# Designing a nanobody against bacterial cytidine deaminase

The target is a bacterial cytidine deaminase.

Target sequence: MNTAQLISEARQAQSKAYAPYSNFQVGAALLTASGKIYQGANIENSSFGLTVCAERNAVFKAVYDGERDLAAIAVCSSGSGYVYPCGACLQVLAEFSPQIRVIISNENDDFREYELKELLPQIFSL

Starting nanobody, numbered sequentially along its chain: QVQLQESGGGLVQAGGSLRLSCAASGTIFSSIAMGWYRQAPGKQREWVAGIASNGNTDYADFVKGRFTISRDNAKNTVFLQMNSLKPEDTAVYYCNRFYPGYHYDGDPWGKGTQVTVSS

A model of the two together, with the target as the first chain:
């Protein structure tokens, strides 16, 4: 698997978003250490705190299947810029694989790649 | 690009009311969710209230029953009616596009509007 292929999987997932409240569709593709890929898209709720992000949907499917070693996750959105996982999504990723690579793409499939720990300190320093 | 201008802040005694306004430009306002946030000195910015494109609203627990968010799509404006104000509501209040479950760095923040509640 390469980064471009994982971003393509995330882009496919984005079309399955349920985002009637924000009109902001997000797709994610999770690669496990065994080489399996799990897609996820955001599923919003009218009670906004019950919204489940694309990353968590992908992770929950993988864990349900018994895949707990996570290698990388790619995230894309319907916006032109980069979308960053929130602290809750980063914490869920860290529970299973604190060394996971996080790949975030823009509308042109340019990407930024982070180790998870880079995003946690960045969130707190904002 | 969204451009935002908050107004309506001020000094008010505890138990009083204020109505904040947020003028938005540079986007299709009627199709997006909007939110109000606040930041007290030395604290992180926190979400206060959100309003979906279809008008559905939600609130942080610490303001439920006291604050009401609304929108006027014809004027590209979001409002926050703040009643029964408490000293702990003192903060700079900001509006922005709201993304349930995400941080999106594509939208700049406005200057905010200061709300100060005296005891």
């Amino acid at each position: 698997m390469n980064t471009a292929q994982l971003i393509s999987e995330a882009r496919q997932a984005q079309s399955k978003a349920y985002a009637p409240y924000s009109n902001f569709q997000v797709g994610a593709a999770l690669l496990t250490a065994s080489g399996k890929i799990y897609q996820g898209a955001n599923i919003e709720n009218s009670s906004f705190g019950l919204t489940v992000c694309a990353e968590r949907n992908a992770v929950f499917k993988a864990v349900y299947d018994g895949e707990r070693d996570l290698a990388a996750i790619a995230v894309c959105s319907s916006g032109s810029g980069y979308v960053y996982p929130c602290g809750a999504c980063l914490q869920v990723l860290a529970e299973f694989s604190p060394q996971i690579r996080v790949i975030i793409s823009n509308e042109n499939d340019d990407f930024r790649e982070y180790e998870l720990k880079e995003l946690l300190p960045q969130i707190f320093s904002l | 690009q969204v451009q935002l201008q908050e107004s309506g802040g001020g000094l008010v005694q505890a138990g009083g009311s204020l109505r904040l306004s947020c003028a938005a430009s540079g986007t299709i306002f009627s199709s997006i969710a909007m939110g109000w946030y606040r930041q007290a000195p030395g604290k992180q910015r926190e979400w206060v209230a959100g309003i979906a494109s279809n008008g559905n609203t939600d609130y942080a627990d610490f303001v439920k029953g006291r604050f009401t968010i609304s929108r006027d799509n014809a004027k590209n404006t979001v409002f926050l009616q703040m009643n029964s104000l408490k000293p702990e509501d003192t903060a700079v209040y900001y509006c922005n596009r709201f993304y349930p479950g995400y941080h999106y760095d594509g939208d700049p923040w406005g200057k905010g509007t200061q709300v100060t509640v005296s005891s």

All structures and binding effects described here are computed, not measured.

## 1. A33→K and D105→E

In the starting binder, the first incumbent, A33 of CDR1 rests against target S22, and D105 of CDR3 against target Y84. Carrying A33→K and D105→E, the modelled complex appears far less stable than the incumbent. No reliable pose emerges, so contacts cannot show which replacement is responsible.

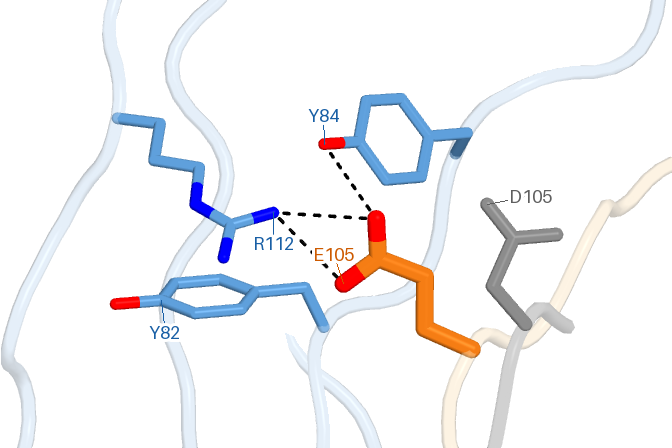
D105→E near target Y82, Y84 and R112, with the old side chain gray, the new one orange and target residues blue. Here and below, any dashes link polar atoms that lie close in one sampled model; the text goes by what most predictions agree on, which may be fewer bonds.

## 2. S31→Y and Y102→W

Binder S31 hydrogen-bonds through its backbone to target N23. Binder Y102, in CDR3, lies among target V26, C53, E55 and V83, hydrogen-bonding to E55 and the A54 backbone. The predicted verdict on S31→Y with Y102→W is reduced binding.

Y31 preserves the backbone bond. W102 keeps the bond to target E55 and reaches N42, but loses the A54 bond, perhaps because an indole NH only donates hydrogen bonds, whereas a hydroxyl also accepts them.

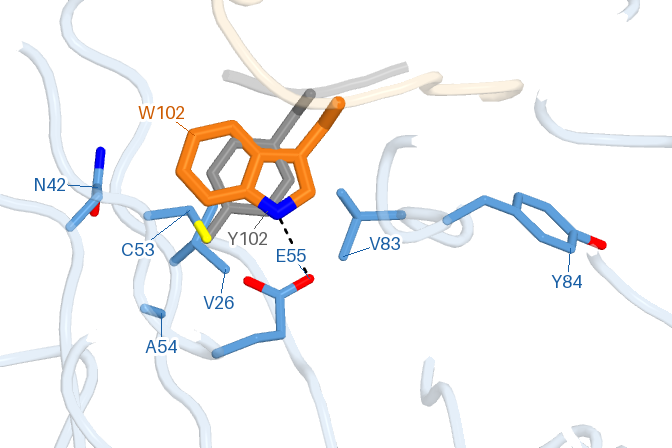
Y102→W among target V26, N42, A54 and E55.

## 3. R97→S and Y102→I

Binder R97, in CDR3, only grazes target S22, N23 and F24, while Y102 bonds to target A54 and E55. With R97→S and Y102→I, predicted binding goes down sharply. The candidate has no dependable pose. Isoleucine lacks tyrosine's ring and hydroxyl, a plausible cause, though losing the arginine may also matter.

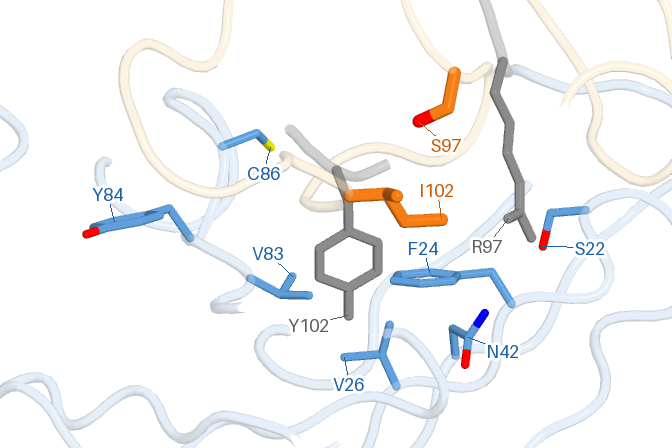
R97→S and Y102→I near target S22, F24, V26 and V83.

## 4. S31→G and H103→W

Binder S31 bonds to target N23, and H103 in CDR3 touches target C86 while pairing backbones with Y84. Carrying S31→G and H103→W, the modelled complex appears about as stable as the incumbent, which stays.

G31 loses its bond. W103 trades target C86 for packing against Y84 and retains the backbone pairing, which seems not to require histidine.

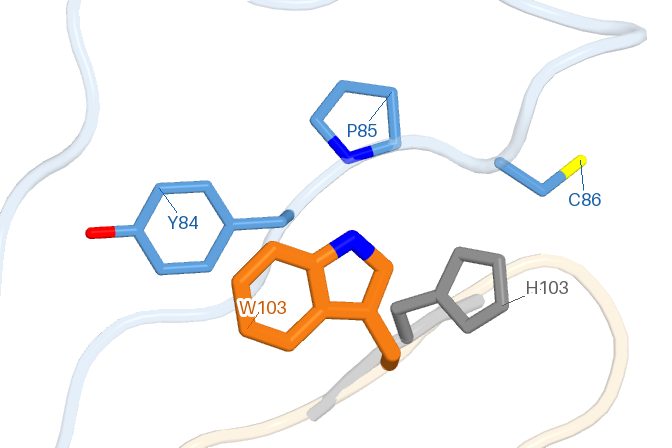
H103→W beside target Y84, P85 and C86.

## 5. I51→W and Y99→F

Binder I51, in CDR2, brushes target F48, and Y99, in CDR3, leans on target F24. The computed verdict on I51→W with Y99→F is reduced binding.

F99 still meets target F24, but W51 finds no lasting contact. Binder A33 and P100 lose target S22, and P100 also loses F48, although binder W47 gains target F48 and binder S53 bonds to target N23. The bulky tryptophan may be displacing neighbouring loops.

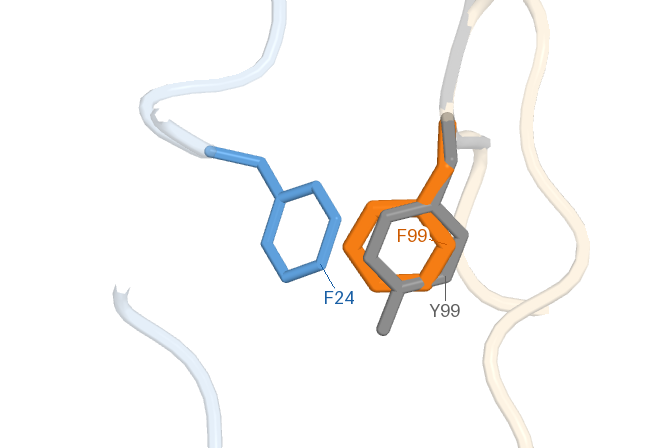
Y99→F against target F24.

## 6. N56→V and P100→F

Binder N56, in CDR2, skims target Y21, S46 and F48, while P100, in CDR3, sits against target S22, F48 and T51. With N56→V and P100→F, predicted binding goes up, and this candidate becomes the incumbent.

V56 settles against target F48, which binder A52 releases. F100 keeps proline's partners and adds target Y21 and E44. Fuller nonpolar coverage of the target's aromatic rings probably helps, though neither replacement can be credited alone.

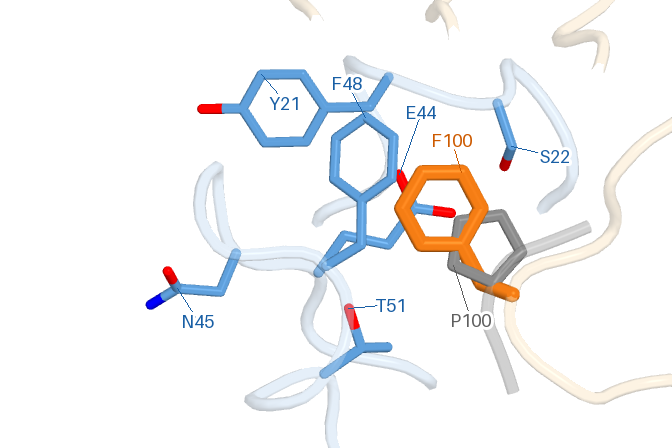
P100→F among target Y21, S22, E44, F48 and T51.

## 7. V56→W and Y102→F

Binder V56 touches target F48, and the Y102 hydroxyl bonds to target A54 and E55. Carrying V56→W and Y102→F, the modelled complex appears less stable than the incumbent.

W56 shifts to target Y21 and S46, and binder A52 regains F48. F102 remains among target V26, C53 and V83 but makes neither hydrogen bond. This suggests that the hydroxyl matters, although W56 may share the cost.

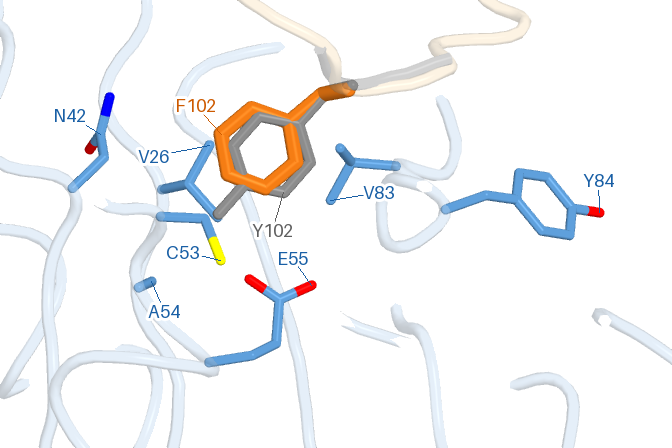
Y102→F among target V26, C53, A54 and E55.

## 8. I32→T and V56→T

Binder I32, in CDR1, scarcely reaches target S22, and V56 rests on target F48. The predicted verdict on I32→T with V56→T is essentially unchanged binding, so the incumbent stays.

T32 remains marginal, and T56 meets target Y21 instead of F48. Threonine's similarity to valine in size and branching may explain the tolerance.

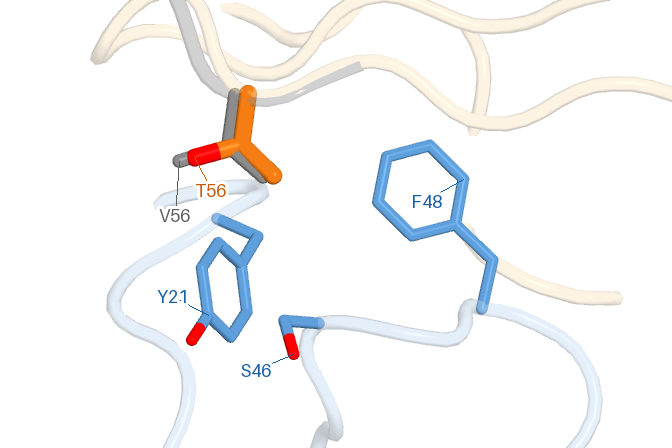
V56→T near target Y21, S46 and F48.

## 9. F100→T and G101→M

Binder F100 spans target Y21, S22, E44, F48 and T51, while its neighbour G101 grazes target C86. With F100→T and G101→M, predicted binding goes down.

T100 retains only target E44 and T51, and M101 reaches T51, C53 and C86. Binder S53 loses its bonds to target Y21, and Y102 loses target P85. The methionine's new packing apparently cannot offset these losses.

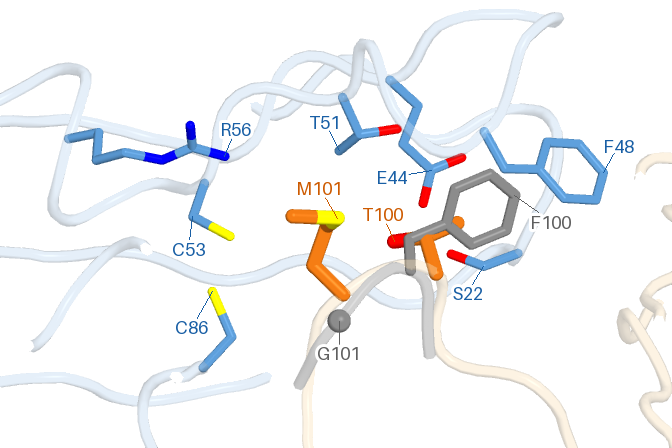
F100→T and G101→M near target E44, F48, T51 and C86.

## 10. D58→Y and Y102→S

Binder D58, in CDR2, lies against target F48 and hydrogen-bonds to its backbone. Y102 fills the pocket around target E55. Carrying D58→Y and Y102→S, the modelled complex appears far less stable than the incumbent. The binder cannot be placed reliably, possibly because both replacements disturb established hydrogen bonds.

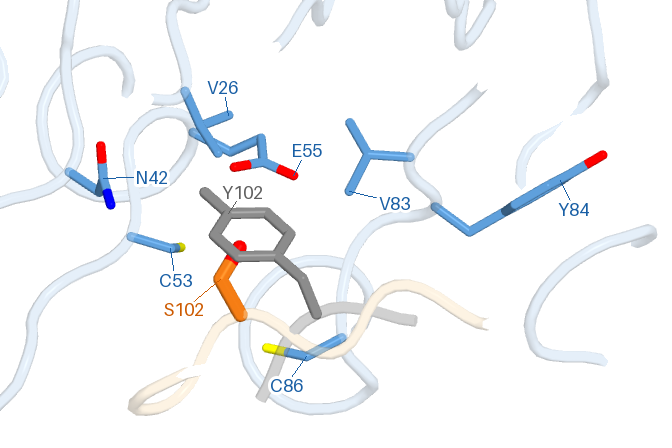
Y102→S, laid onto the earlier design's pose, near target V26, C53, E55 and V83.

## 11. F98→M and Y104→V

In the binder's CDR3, F98 touches target F48. Y104 covers target F24, G79, G81 and Y82, hydrogen-bonding to the S80 and G81 backbones. The computed verdict on F98→M with Y104→V is improved binding, and both pass into the new incumbent.

M98 keeps target F48. V104 keeps only F24 and G81, without hydrogen bonds, while binder Y102 gains target F24. The loop may seat better with smaller side chains, but the contacts alone do not explain the gain.

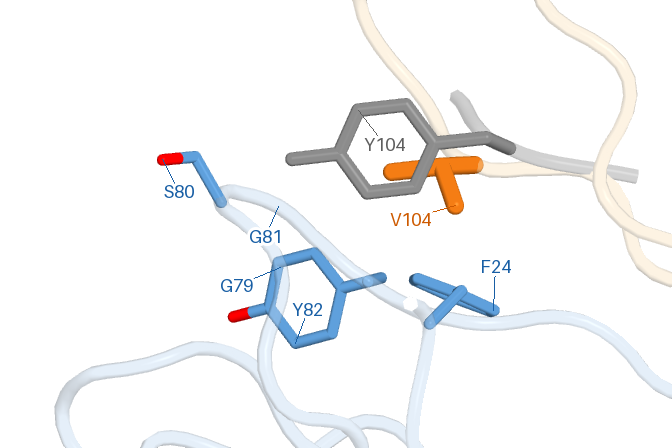
Y104→V beside target F24, S80, G81 and Y82.

## 12. F100→Y and Y102→S

Binder F100 contacts the target patch that includes Y21, F48 and T51, and Y102 bonds to target A54 and E55. With F100→Y and Y102→S, predicted binding falls steeply.

Y100 loses only target T51, but S102 merely brushes C86. Binder S53, V56 and H103 also lose contacts. Serine is probably too short to fill the pocket or deliver its hydroxyl there.

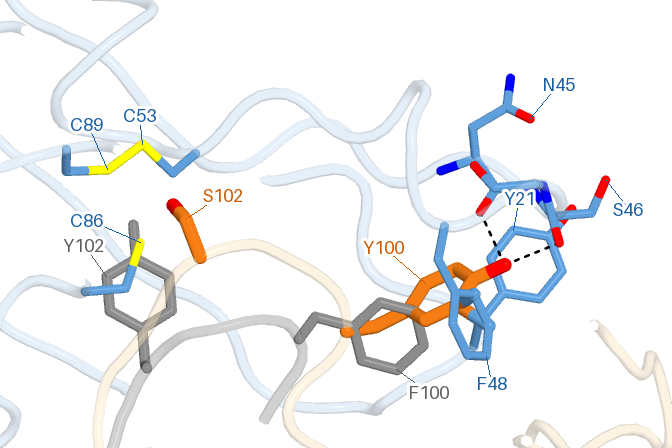
F100→Y and Y102→S near target Y21, F48, C53 and C86.

## 13. A33→R and N54→L

Binder A33 now only skims target Y21 and S22, and N54, in CDR2, skims target P20 and Y21. Carrying A33→R and N54→L, the modelled complex appears far less stable than the incumbent.

No trustworthy pose results. As with lysine in candidate 1, a long cationic side chain may not fit at position 33, though neither candidate isolates that replacement.

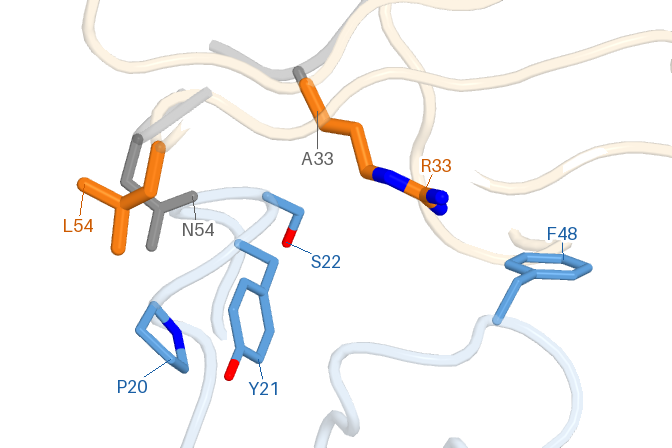
A33→R and N54→L near target P20, Y21, S22 and F48.

## 14. F100→W and Y102→T

Binder F100 lies against target Y21 and F48, among others, while Y102 reaches target A54 and E55. The predicted verdict on F100→W with Y102→T is greatly reduced binding.

W100 loses target E44 but hydrogen-bonds to T51 and the F48 backbone, and binder W47 loses F48. T102 bonds only to the backbone of target Y84. The vacated pocket probably outweighs the new bonds.

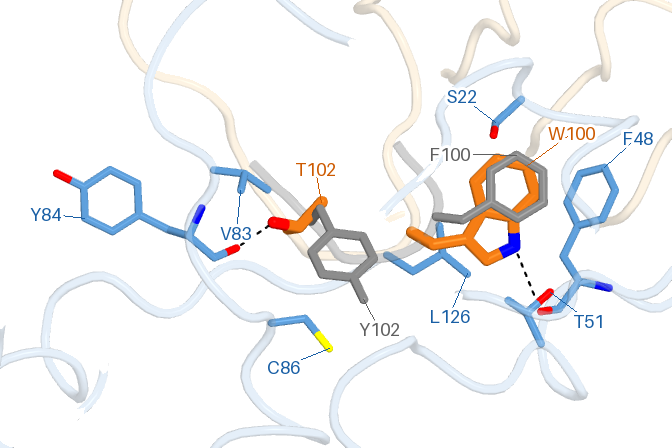
F100→W and Y102→T near target F48, T51 and Y84.

## 15. S31→V and I32→L

Binder S31 makes its backbone bond to target N23, and I32 grazes target S22. With S31→V and I32→L, predicted binding stays roughly put, and the incumbent remains.

V31 keeps the bond, and L32 has no persistent contact. Both side chains seem to contribute little to the interface.

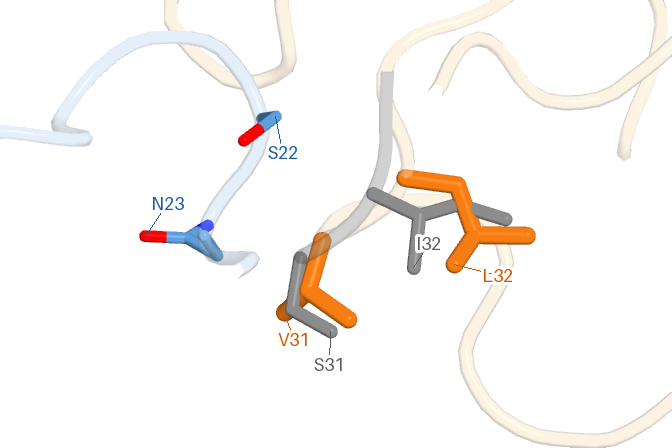
S31→V and I32→L beside target S22 and N23.

## 16. S53→M and Y102→I

Binder S53, in CDR2, hydrogen-bonds to target N23 and the P20 and Y21 backbones, while Y102 occupies the pocket by target E55. Carrying S53→M and Y102→I, the modelled complex appears far less stable than the incumbent.

M53 touches target N23 and keeps only its backbone bond to Y21, and I102 retains just F24 and V26. Binder S31 loses its bond to target N23, and V104 loses target G81. Removing both hydroxyls likely leaves polar target groups without partners.

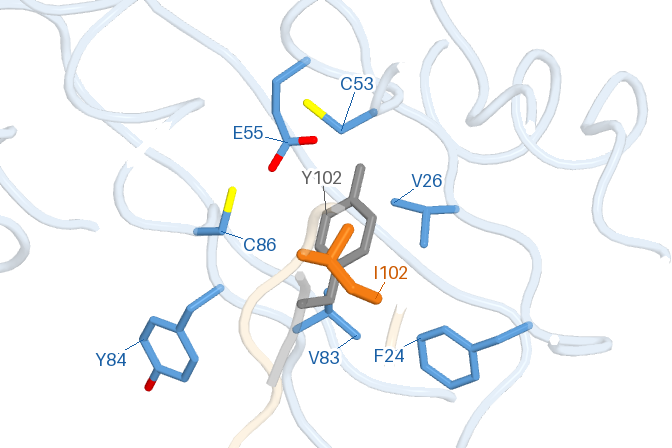
Y102→I among target F24, V26, C53 and E55.

## What the predictions favor

The best design is candidate 11, which carries N56→V, F98→M, P100→F and Y104→V. It is predicted to bind far better than the starting nanobody, and its interface is modelled with confidence.

Final sequence: QVQLQESGGGLVQAGGSLRLSCAASGTIFSSIAMGWYRQAPGKQREWVAGIASNGVTDYADFVKGRFTISRDNAKNTVFLQMNSLKPEDTAVYYCNRMYFGYHVDGDPWGKGTQVTVSS

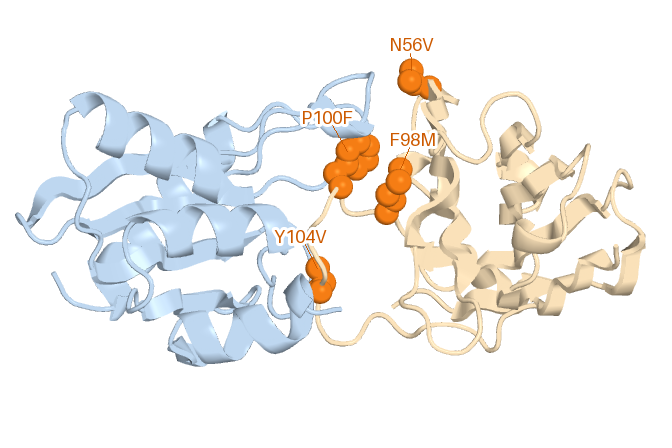
The final complex, with the target pale blue, the binder pale orange and side chains that differ from the start as orange spheres.

Above all, the predictions favor tyrosine at binder position 102, with its ring among target F24, V26, C53 and V83 and its hydroxyl bonded to A54 and E55. Every candidate that replaces it fares worse, though each also carries another replacement.

Around target Y21 and F48, they favor phenylalanine at binder position 100, a compact branched residue at 56 and a nonpolar one such as methionine at 98, paired with valine at 104 against target F24. Binder S53 and D58 supply hydrogen bonds to the target backbone, and D105 forms a salt bridge with target R112. Binder positions 31 and 103 bond through their backbones and, like 32, appear tolerant.

The predictions argue against shrinking residue 102 or removing its hydroxyl and, more tentatively, against long cationic residues at 33, tryptophan at 51 and a small residue at 100.